An antibody Fv against a DUF3883 domain-containing protein

The binder covers a patch of a DUF3883 domain-containing protein where a helix near the start of the chain lies beside short stretches of strand and loop. The structures and binding effects described here all come from computation, and none is a laboratory measurement.

The target sequence, which may be a single domain of the protein, is: MIESKAIEFVAKYYQNLGYSVIDRQKDNVGYDLLVENSIEKLHIEVKGTSGPDRRFFLSRNERRKSEEIPEWRLALVSSALSKPRMKIYTASEMERAFSFDAKCWECTENNQDTSL

The starting Fv is: VH: EVQLQESGPSLVKPSQTLSLTCSVTGDSVTRGAWSWIRKFPGNKLEYMGYITGLGNTYYHPSLKSRISITRDTSKNQYYLQLNSVTTEDTATYYCARPVYDYWGQGTSVTVSS VL: DIVLTQSPATLSVTPGDSVSLSCRASQSVYIFLHWYQQKSHESPRLLIKYADELESGIPSRFSGSGSGTDFTLSINSVETEDFGMYFCQQTWSNPYTFGGGTKLEIK

Modelled complex:
Amino acid sequence: MIESKAIEFVAKYYQNLGYSVIDRQKDNVGYDLLVENSIEKLHIEVKGTSGPDRRFFLSRNERRKSEEIPEWRLALVSSALSKPRMKIYTASEMERAFSFDAKCWECTENNQDTSL
Amino acid sequence: EVQLQESGPSLVKPSQTLSLTCSVTGDSVTRGAWSWIRKFPGNKLEYMGYITGLGNTYYHPSLKSRISITRDTSKNQYYLQLNSVTTEDTATYYCARPVYDYWGQGTSVTVSS
Amino acid sequence: DIVLTQSPATLSVTPGDSVSLSCRASQSVYIFLHWYQQKSHESPRLLIKYADELESGIPSRFSGSGSGTDFTLSINSVETEDFGMYFCQQTWSNPYTFGGGTKLEIK
């Protein structure tokens, strides 16, 4: 509900600017929308919130994609079901605009020695 | 700088076809969306439709049977064709770029016998 | 079609006054609402996009607010060059539509 509304907003934003918009959510490509005009193709990751707070979860793989793909963008839609506000970030803008707090640790035993 | 300029006849007879040209400089008609908007006497604005840089069009439903928007990418121009005009089509016609930050100067068209 | 109703139709003010112009949508357009100024014999000029984003080069005395159905354009301390017509436009739903305009004139 929140995420689908957020995606609809972002799609309309780019349609207003004359981009073609392709929904990639079901294609396992790691972003939600492909938007294209004659000079660029952008990979849009959409995050939506119900409240005004601009806070979201970003997986390690999503962050890695943001670092690897220059055409990657974050589209954040706050208050998606009430008074939505939308902001678009490049990866570098996202890195400057947000504090990143680790939520979990992957723990791997060194030298996985099972003999003793 | 982006500039748009309309050109075409200022007087068209009822039942004829109105044809207008928008010449674009400082940007390419191959990108974005390129719109036609008209202002009737009495300050009523109507969004007529657009053509995208990839060639897709949208037309206002009330005009769909008689409107055509096309482009010529080699001349960096796009066009309005409105068939079967009546006196109710008398207006100032504008071309514009989304989110309508650049508009042409407008061209006044009178439909009259 | 989404109908945009602007009020008042005419607003007579003295330079230096602060004013608010209203635009009300017949159904929600969320933030997809834009404001234009049109002076006599000129093309429309974009002032505010997406409800509250001031367009580059527009004086800071202009501001926009609202979302959904109720929107306001505010002009803090009107200057003589501000007189003219003001229109709102929605781009949420096709066909895109404009309001009927508010004429800002000198008292």

HC and LC mark residues of the heavy and light chains, numbered sequentially along each chain; unmarked residues belong to the target. Each trial is compared with the parent sequence, the best design up to that point.

The first trial combines LC p.Tyr30Gln and LC p.Phe32Tyr. Both original rings contact Phe9, and LC Phe32 also meets Lys12 and Tyr13. The variant is predicted to bind far worse, with no reliable placement on the target. Added polarity beside an aromatic patch may be costly, though either change could be responsible.

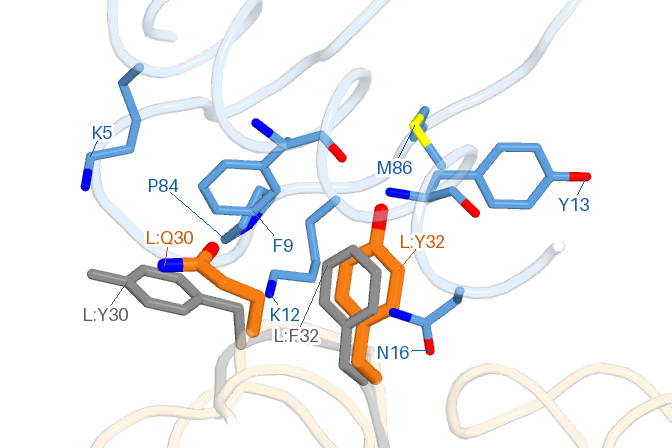
LC p.Phe32Tyr and LC p.Tyr30Gln, overlaid on the parent pose near Phe9, Lys12 and Tyr13, with old side chains gray, new ones orange and target residues blue. The close-ups each come from a single predicted structure, whose polar contacts are dashed; the description keeps to bonds found in a majority of the models.

HC p.Leu54Val and LC p.Ile31Pro replace residues that only graze the target, the first at Ser20 and Glu36, the second at Pro84 and Arg85. The variant ranks about level, so the parent stays. HC Val54 meets Asn37 and Ser38, LC Pro31 meets Phe9, and LC Tyr30 reaches Lys83, all without evident benefit.

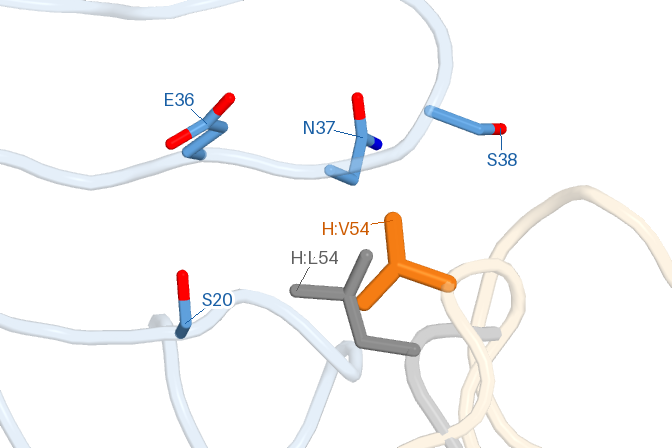
HC p.Leu54Val beside Ser20, Glu36, Asn37 and Ser38.

Next, HC p.Arg31His alters a residue resting on Ile39, while LC p.Ile31Glu alters the light contact with Pro84 and Arg85. Predicted binding is essentially unchanged, and neither is kept. HC His31 retains Ile39 and adds a backbone hydrogen bond to Ser38; LC Glu31 lies against Phe9 and Lys83. Both positions appear fairly tolerant.

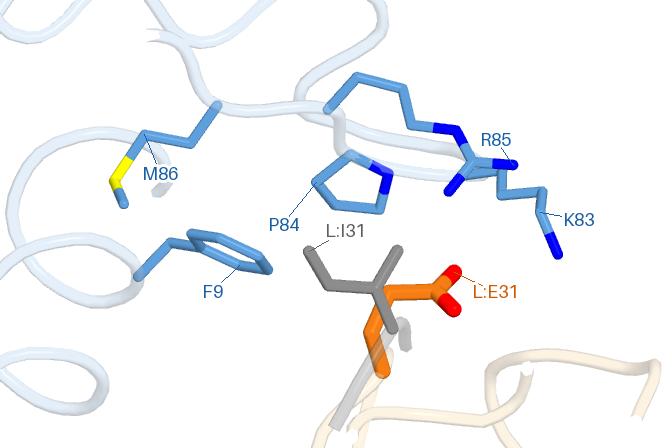
LC p.Ile31Glu near Phe9, Lys83, Pro84 and Arg85.

HC p.Thr30Asn changes a residue whose backbone bonds to Ser38, and LC p.Phe32Ile replaces the ring against Phe9, Lys12 and Tyr13. The calculation strongly disfavors the pair and yields no trustworthy complex. Isoleucine is hydrophobic but lacks a flat face, which may matter on this helix.

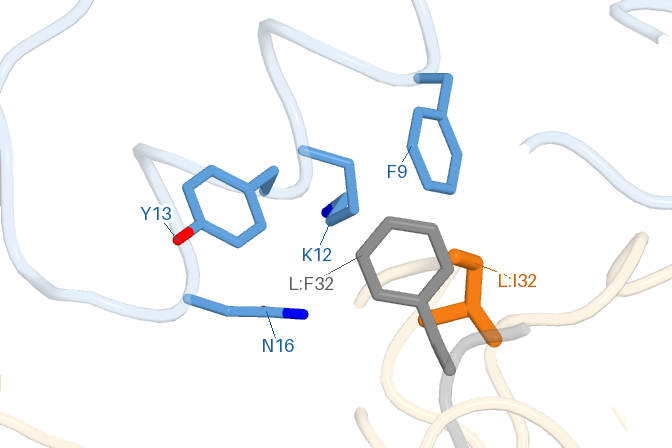
LC p.Phe32Ile facing Phe9, Lys12, Tyr13 and Asn16.

HC p.Arg31Thr and HC p.Pro98Ala act on the contacts with Ile39 and Leu17, respectively. The modelled interface improves, and this becomes the parent sequence. HC Thr31 keeps Ile39, while HC Ala98 merely brushes Asn16. HC Val99 now rests on Asn16, and LC Ser67 bonds to the Ser82 backbone. Removing proline may let the loop settle differently, but the changes share the credit.

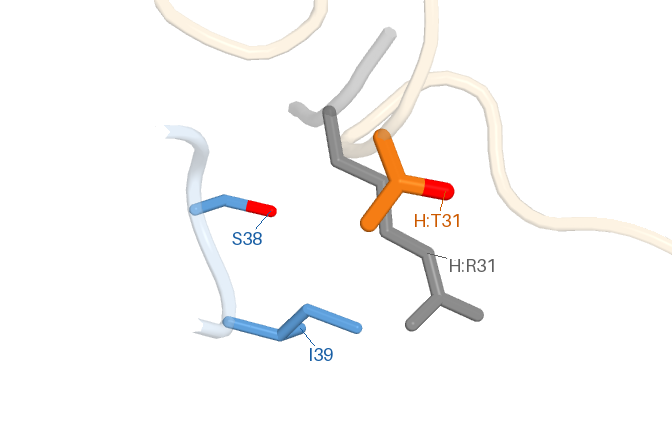
HC p.Arg31Thr beside Ser38 and Ile39.

HC p.Thr31Tyr enlarges the residue on Ile39, and LC p.Thr91Glu replaces one that hydrogen-bonds to Asn16 through backbone and side chain. The design ranks far worse, its binding mode unresolved. Since HC position 31 has accommodated arginine and histidine, a long, charged glutamate crowding Asn16 is the likelier cause.

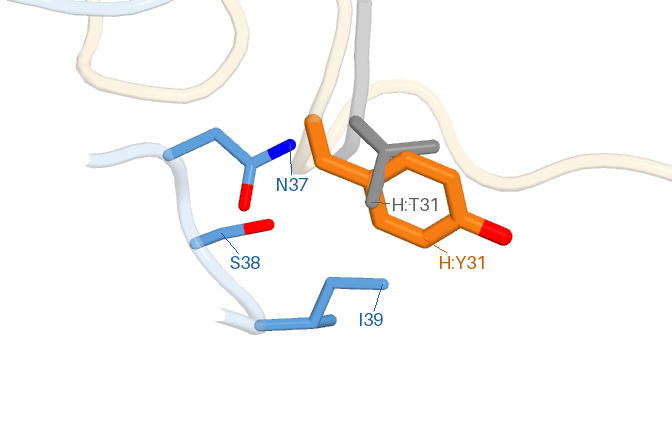
HC p.Thr31Tyr near Asn37, Ser38 and Ile39.

The next trial joins HC p.Ala33Gly, LC p.Asp52Ser and LC p.Tyr96Phe. The alanine skims Asn16, Leu17 and Gly18, the aspartate forms salt bridges with Lys83 and Arg85, and the tyrosine grazes Asn16. Much weaker binding is predicted, with no dependable pose. Losing the charge that complements the basic residues is a plausible, though unisolated, cause.

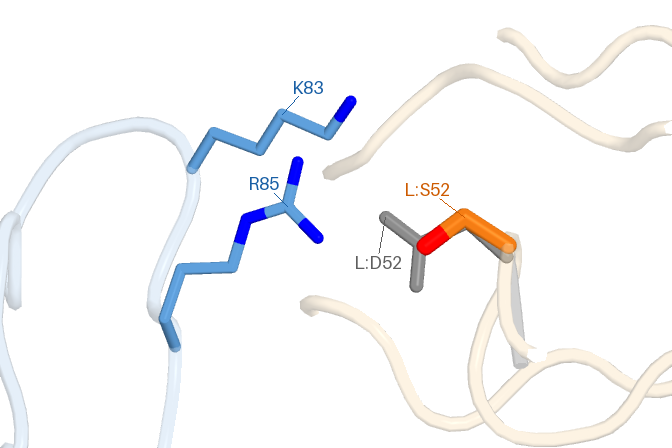
LC p.Asp52Ser, overlaid on the parent pose beside Lys83 and Arg85.

LC p.Tyr30Phe, LC p.Phe32Gln and LC p.Tyr50Ile are tried together. In this parent, LC Tyr30 bonds to Lys5 and touches Phe9, LC Phe32 spans Phe9, Lys12, Tyr13 and Asn16, and LC Tyr50 leans on Tyr13. The modelled interface deteriorates sharply, leaving the Fv's position uncertain. Stripping the rings from around Tyr13 probably removes much of the fit.

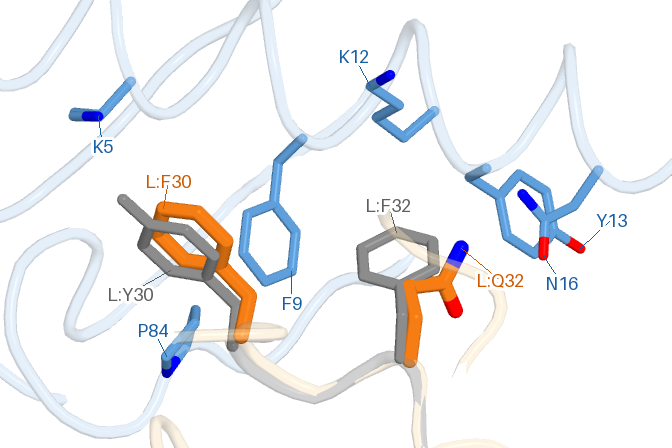
LC p.Phe32Gln and LC p.Tyr30Phe, overlaid on the parent pose near Lys5, Phe9 and Tyr13.

HC p.Leu54Pro replaces a leucine now lying along Glu36, Asn37 and Ser38, while LC p.Tyr30Phe removes the hydroxyl from the residue bonded to Lys5. This pair is heavily disfavored by the calculation, which finds no convincing arrangement. Proline may distort the HC loop, although a contribution from the LC change cannot be excluded.

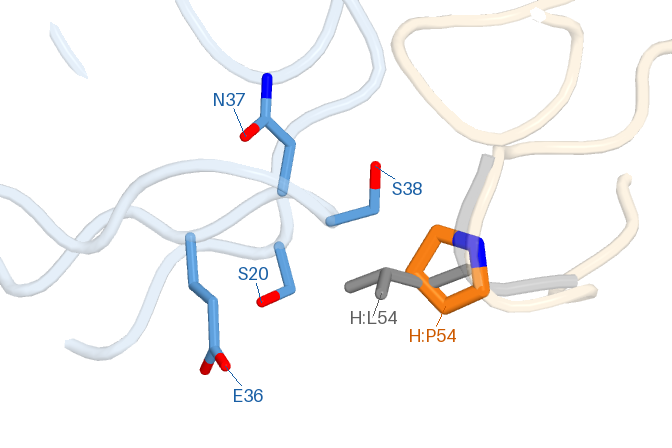
HC p.Leu54Pro, overlaid on the parent pose beside Glu36, Asn37 and Ser38.

LC p.Phe32Tyr, LC p.Tyr50Met and LC p.Trp92His all concern the helix. The first two original residues share Tyr13, and the tryptophan covers Glu8, Phe9 and Lys12, its backbone bonding to Lys12. The variant is predicted to bind far more weakly and cannot be placed reliably. Reduced aromatic coverage is a reasonable explanation.

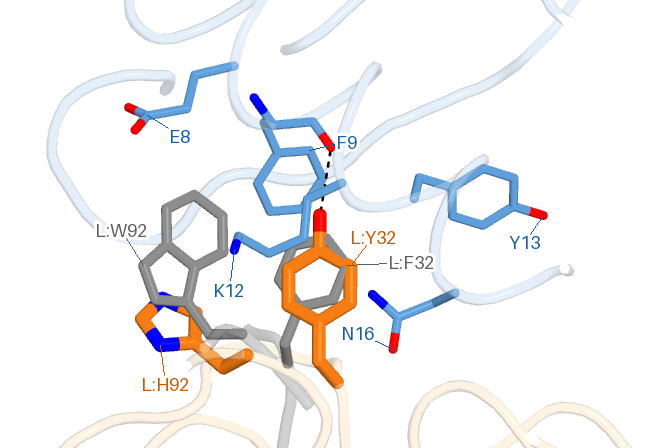
LC p.Phe32Tyr and LC p.Trp92His along Glu8, Phe9, Lys12 and Tyr13.

HC p.Ala33Glu, HC p.Tyr100Phe and LC p.Tyr30Arg replace, in order, a light contact with Asn16 through Gly18, a residue without a lasting target contact, and the partner of Lys5 and Phe9. The result ranks far worse, without a credible pose. Glutamate may not fit where alanine sat, and arginine could repel Lys5.

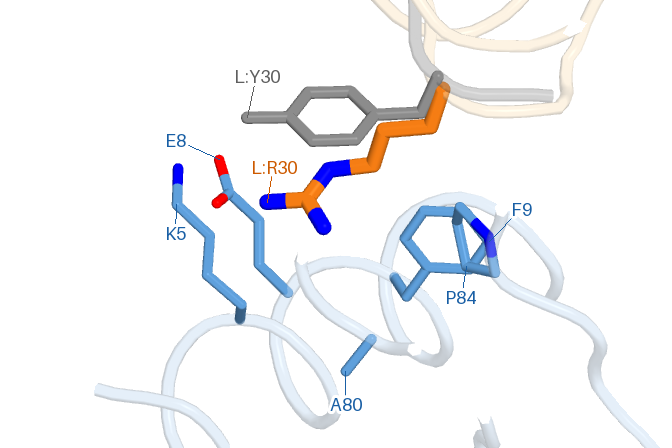
LC p.Tyr30Arg, overlaid on the parent pose near Lys5, Glu8 and Phe9.

HC p.Leu54Tyr enlarges the residue along Glu36 to Ser38, and LC p.Ile31Val shortens one now touching Phe9 and Pro84. The variant is predicted to bind worse. HC Tyr54 meets Tyr19, Ser20 and Asn37 and bonds to the Ser20 backbone, but leaves Glu36 and Ser38; LC Val31 keeps only Phe9. The new bond apparently fails to repay the lost packing.

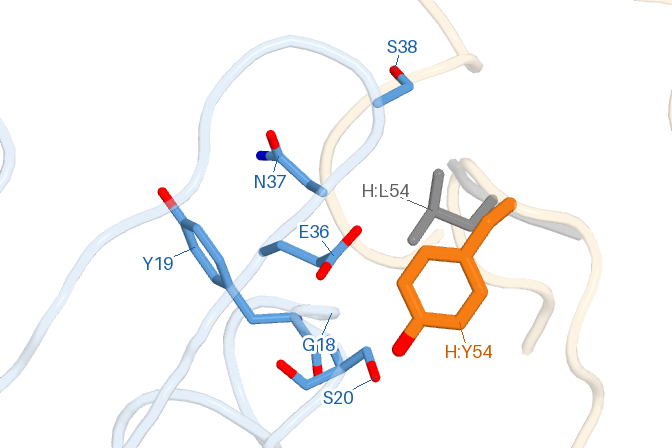
HC p.Leu54Tyr among Tyr19, Ser20, Glu36, Asn37 and Ser38.

HC p.Ala98Met lengthens the residue brushing Asn16, and LC p.Tyr30Leu replaces the ring at Lys5 and Phe9. The calculation favors this pair, and both changes enter the parent sequence. HC Met98 packs against Asn16 and LC Leu30 against Pro84. The bonds to Lys5 and from LC Ser67 to Ser82 disappear, so they seem dispensable, perhaps outweighed by the new packing.

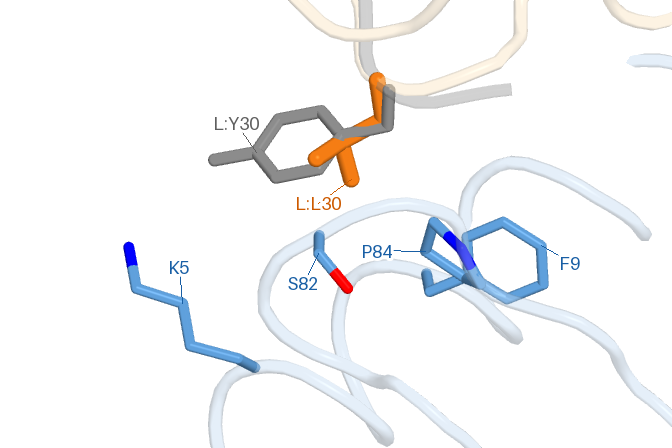
LC p.Tyr30Leu near Lys5, Phe9 and Pro84.

HC p.Tyr50Arg, LC p.Leu30Gln and LC p.Thr91Ser alter a faint contact with Gln15, the packing on Pro84 and the bonds to Asn16. The ranking hardly moves, and the parent stands. HC Arg50 finds no steady partner, LC Gln30 meets Phe9, and LC Ser67 regains its Ser82 bond. LC Ser91 preserves the Asn16 bonds, suggesting that a small hydroxyl residue suffices. Tolerance of glutamine here also points toward LC p.Phe32Tyr as the first trial's problem.

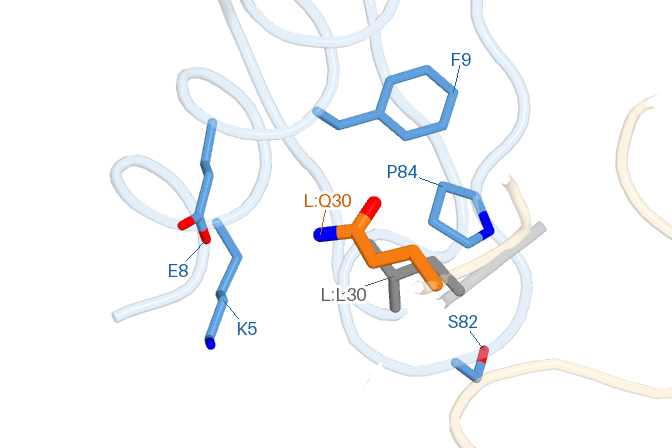
LC p.Leu30Gln near Phe9, Ser82 and Pro84.

HC p.Leu54Ile reshapes the residue along Glu36 to Ser38, while LC p.Phe32Ser removes the ring spanning Phe9, Lys12, Tyr13 and Asn16. Binding is predicted to be far worse, and no pose is secure. The similarly branched valine was tolerated at HC position 54, so the gap left by serine is the stronger suspect.

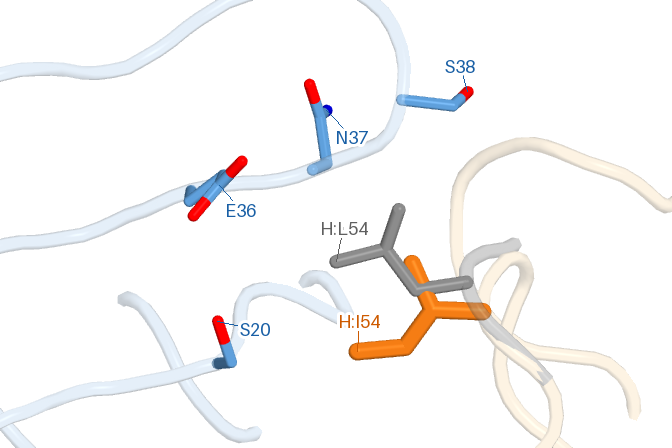
HC p.Leu54Ile beside Glu36, Asn37 and Ser38.

LC p.Phe32Tyr, at that same helix contact, is then paired with LC p.Tyr96Gly, whose original ring skims Gln15 and Asn16. The modelled interface deteriorates severely, with no settled orientation. The phenylalanine's niche may have no room for a hydroxyl, though glycine could also loosen its own loop.

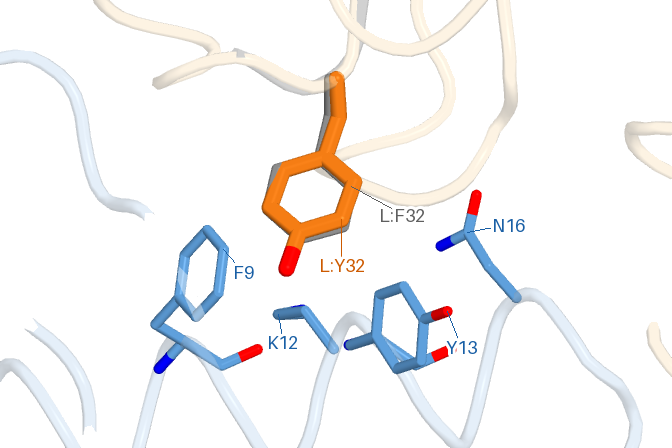
LC p.Phe32Tyr, overlaid on the parent pose against Phe9, Lys12, Tyr13 and Asn16.

HC p.Met98Asn and LC p.Leu30Val replace the residues on Asn16 and Pro84, and LC p.Ser93Asp changes one with no steady contact. This design is predicted to bind more tightly and becomes the parent sequence. HC Asn98 meets Leu17, LC Val30 touches both Phe9 and Pro84, LC Asp93 forms a salt bridge with Lys12, and LC Tyr96 bonds to Asn16. Charge pairing and closer fit may both contribute.

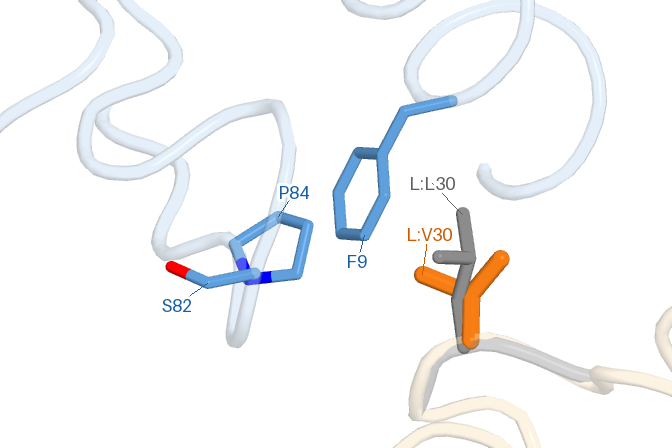
LC p.Leu30Val near Phe9, Ser82 and Pro84.

HC p.Thr57Ile, LC p.Glu53Gln and LC p.Asn94Leu all replace residues lacking persistent target contacts. The calculation shows no real difference, and the parent is retained. The replacements make no lasting contacts either, which probably explains their neutrality.

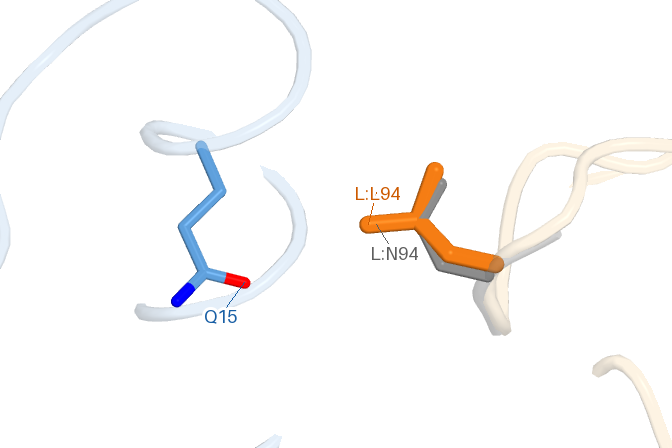
LC p.Asn94Leu in the vicinity of Gln15.

The best design overall carries HC p.Arg31Thr, HC p.Pro98Asn, LC p.Tyr30Val and LC p.Ser93Asp. It is predicted to bind far better than the starting Fv, with a confidently modelled interface.

Its sequence is: VH: EVQLQESGPSLVKPSQTLSLTCSVTGDSVTTGAWSWIRKFPGNKLEYMGYITGLGNTYYHPSLKSRISITRDTSKNQYYLQLNSVTTEDTATYYCARNVYDYWGQGTSVTVSS VL: DIVLTQSPATLSVTPGDSVSLSCRASQSVVIFLHWYQQKSHESPRLLIKYADELESGIPSRFSGSGSGTDFTLSINSVETEDFGMYFCQQTWDNPYTFGGGTKLEIK

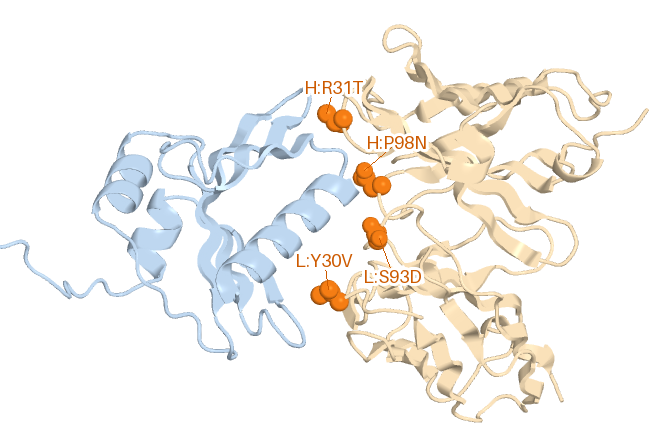
The final complex, with the target pale blue, the binder pale orange and side chains that differ from the start as orange spheres.

On this target, the predictions favor aromatic coverage of the helix: LC Phe32 across Phe9, Lys12, Tyr13 and Asn16, flanked by LC Tyr50 and LC Trp92. Every variant replacing LC Phe32, even with tyrosine, ranks far worse, though each carries other changes too. Asn16 suits threonine or serine at LC position 91, with LC Tyr96 as a further bonding partner. Acidic residues at LC positions 52 and 93 complement Lys83, Arg85 and Lys12, and a compact aliphatic residue at LC position 30 fits against Phe9 and Pro84. On the heavy chain, the favored design places leucine at position 54 along Glu36 to Ser38, threonine at 31 on Ile39 and asparagine at 98 on Leu17.

The calculations argue against removing the helix-facing rings or the charge of LC Asp52. With less certainty, they also discourage glutamate at LC position 91 or HC position 33, arginine at LC position 30, and proline or tyrosine at HC position 54.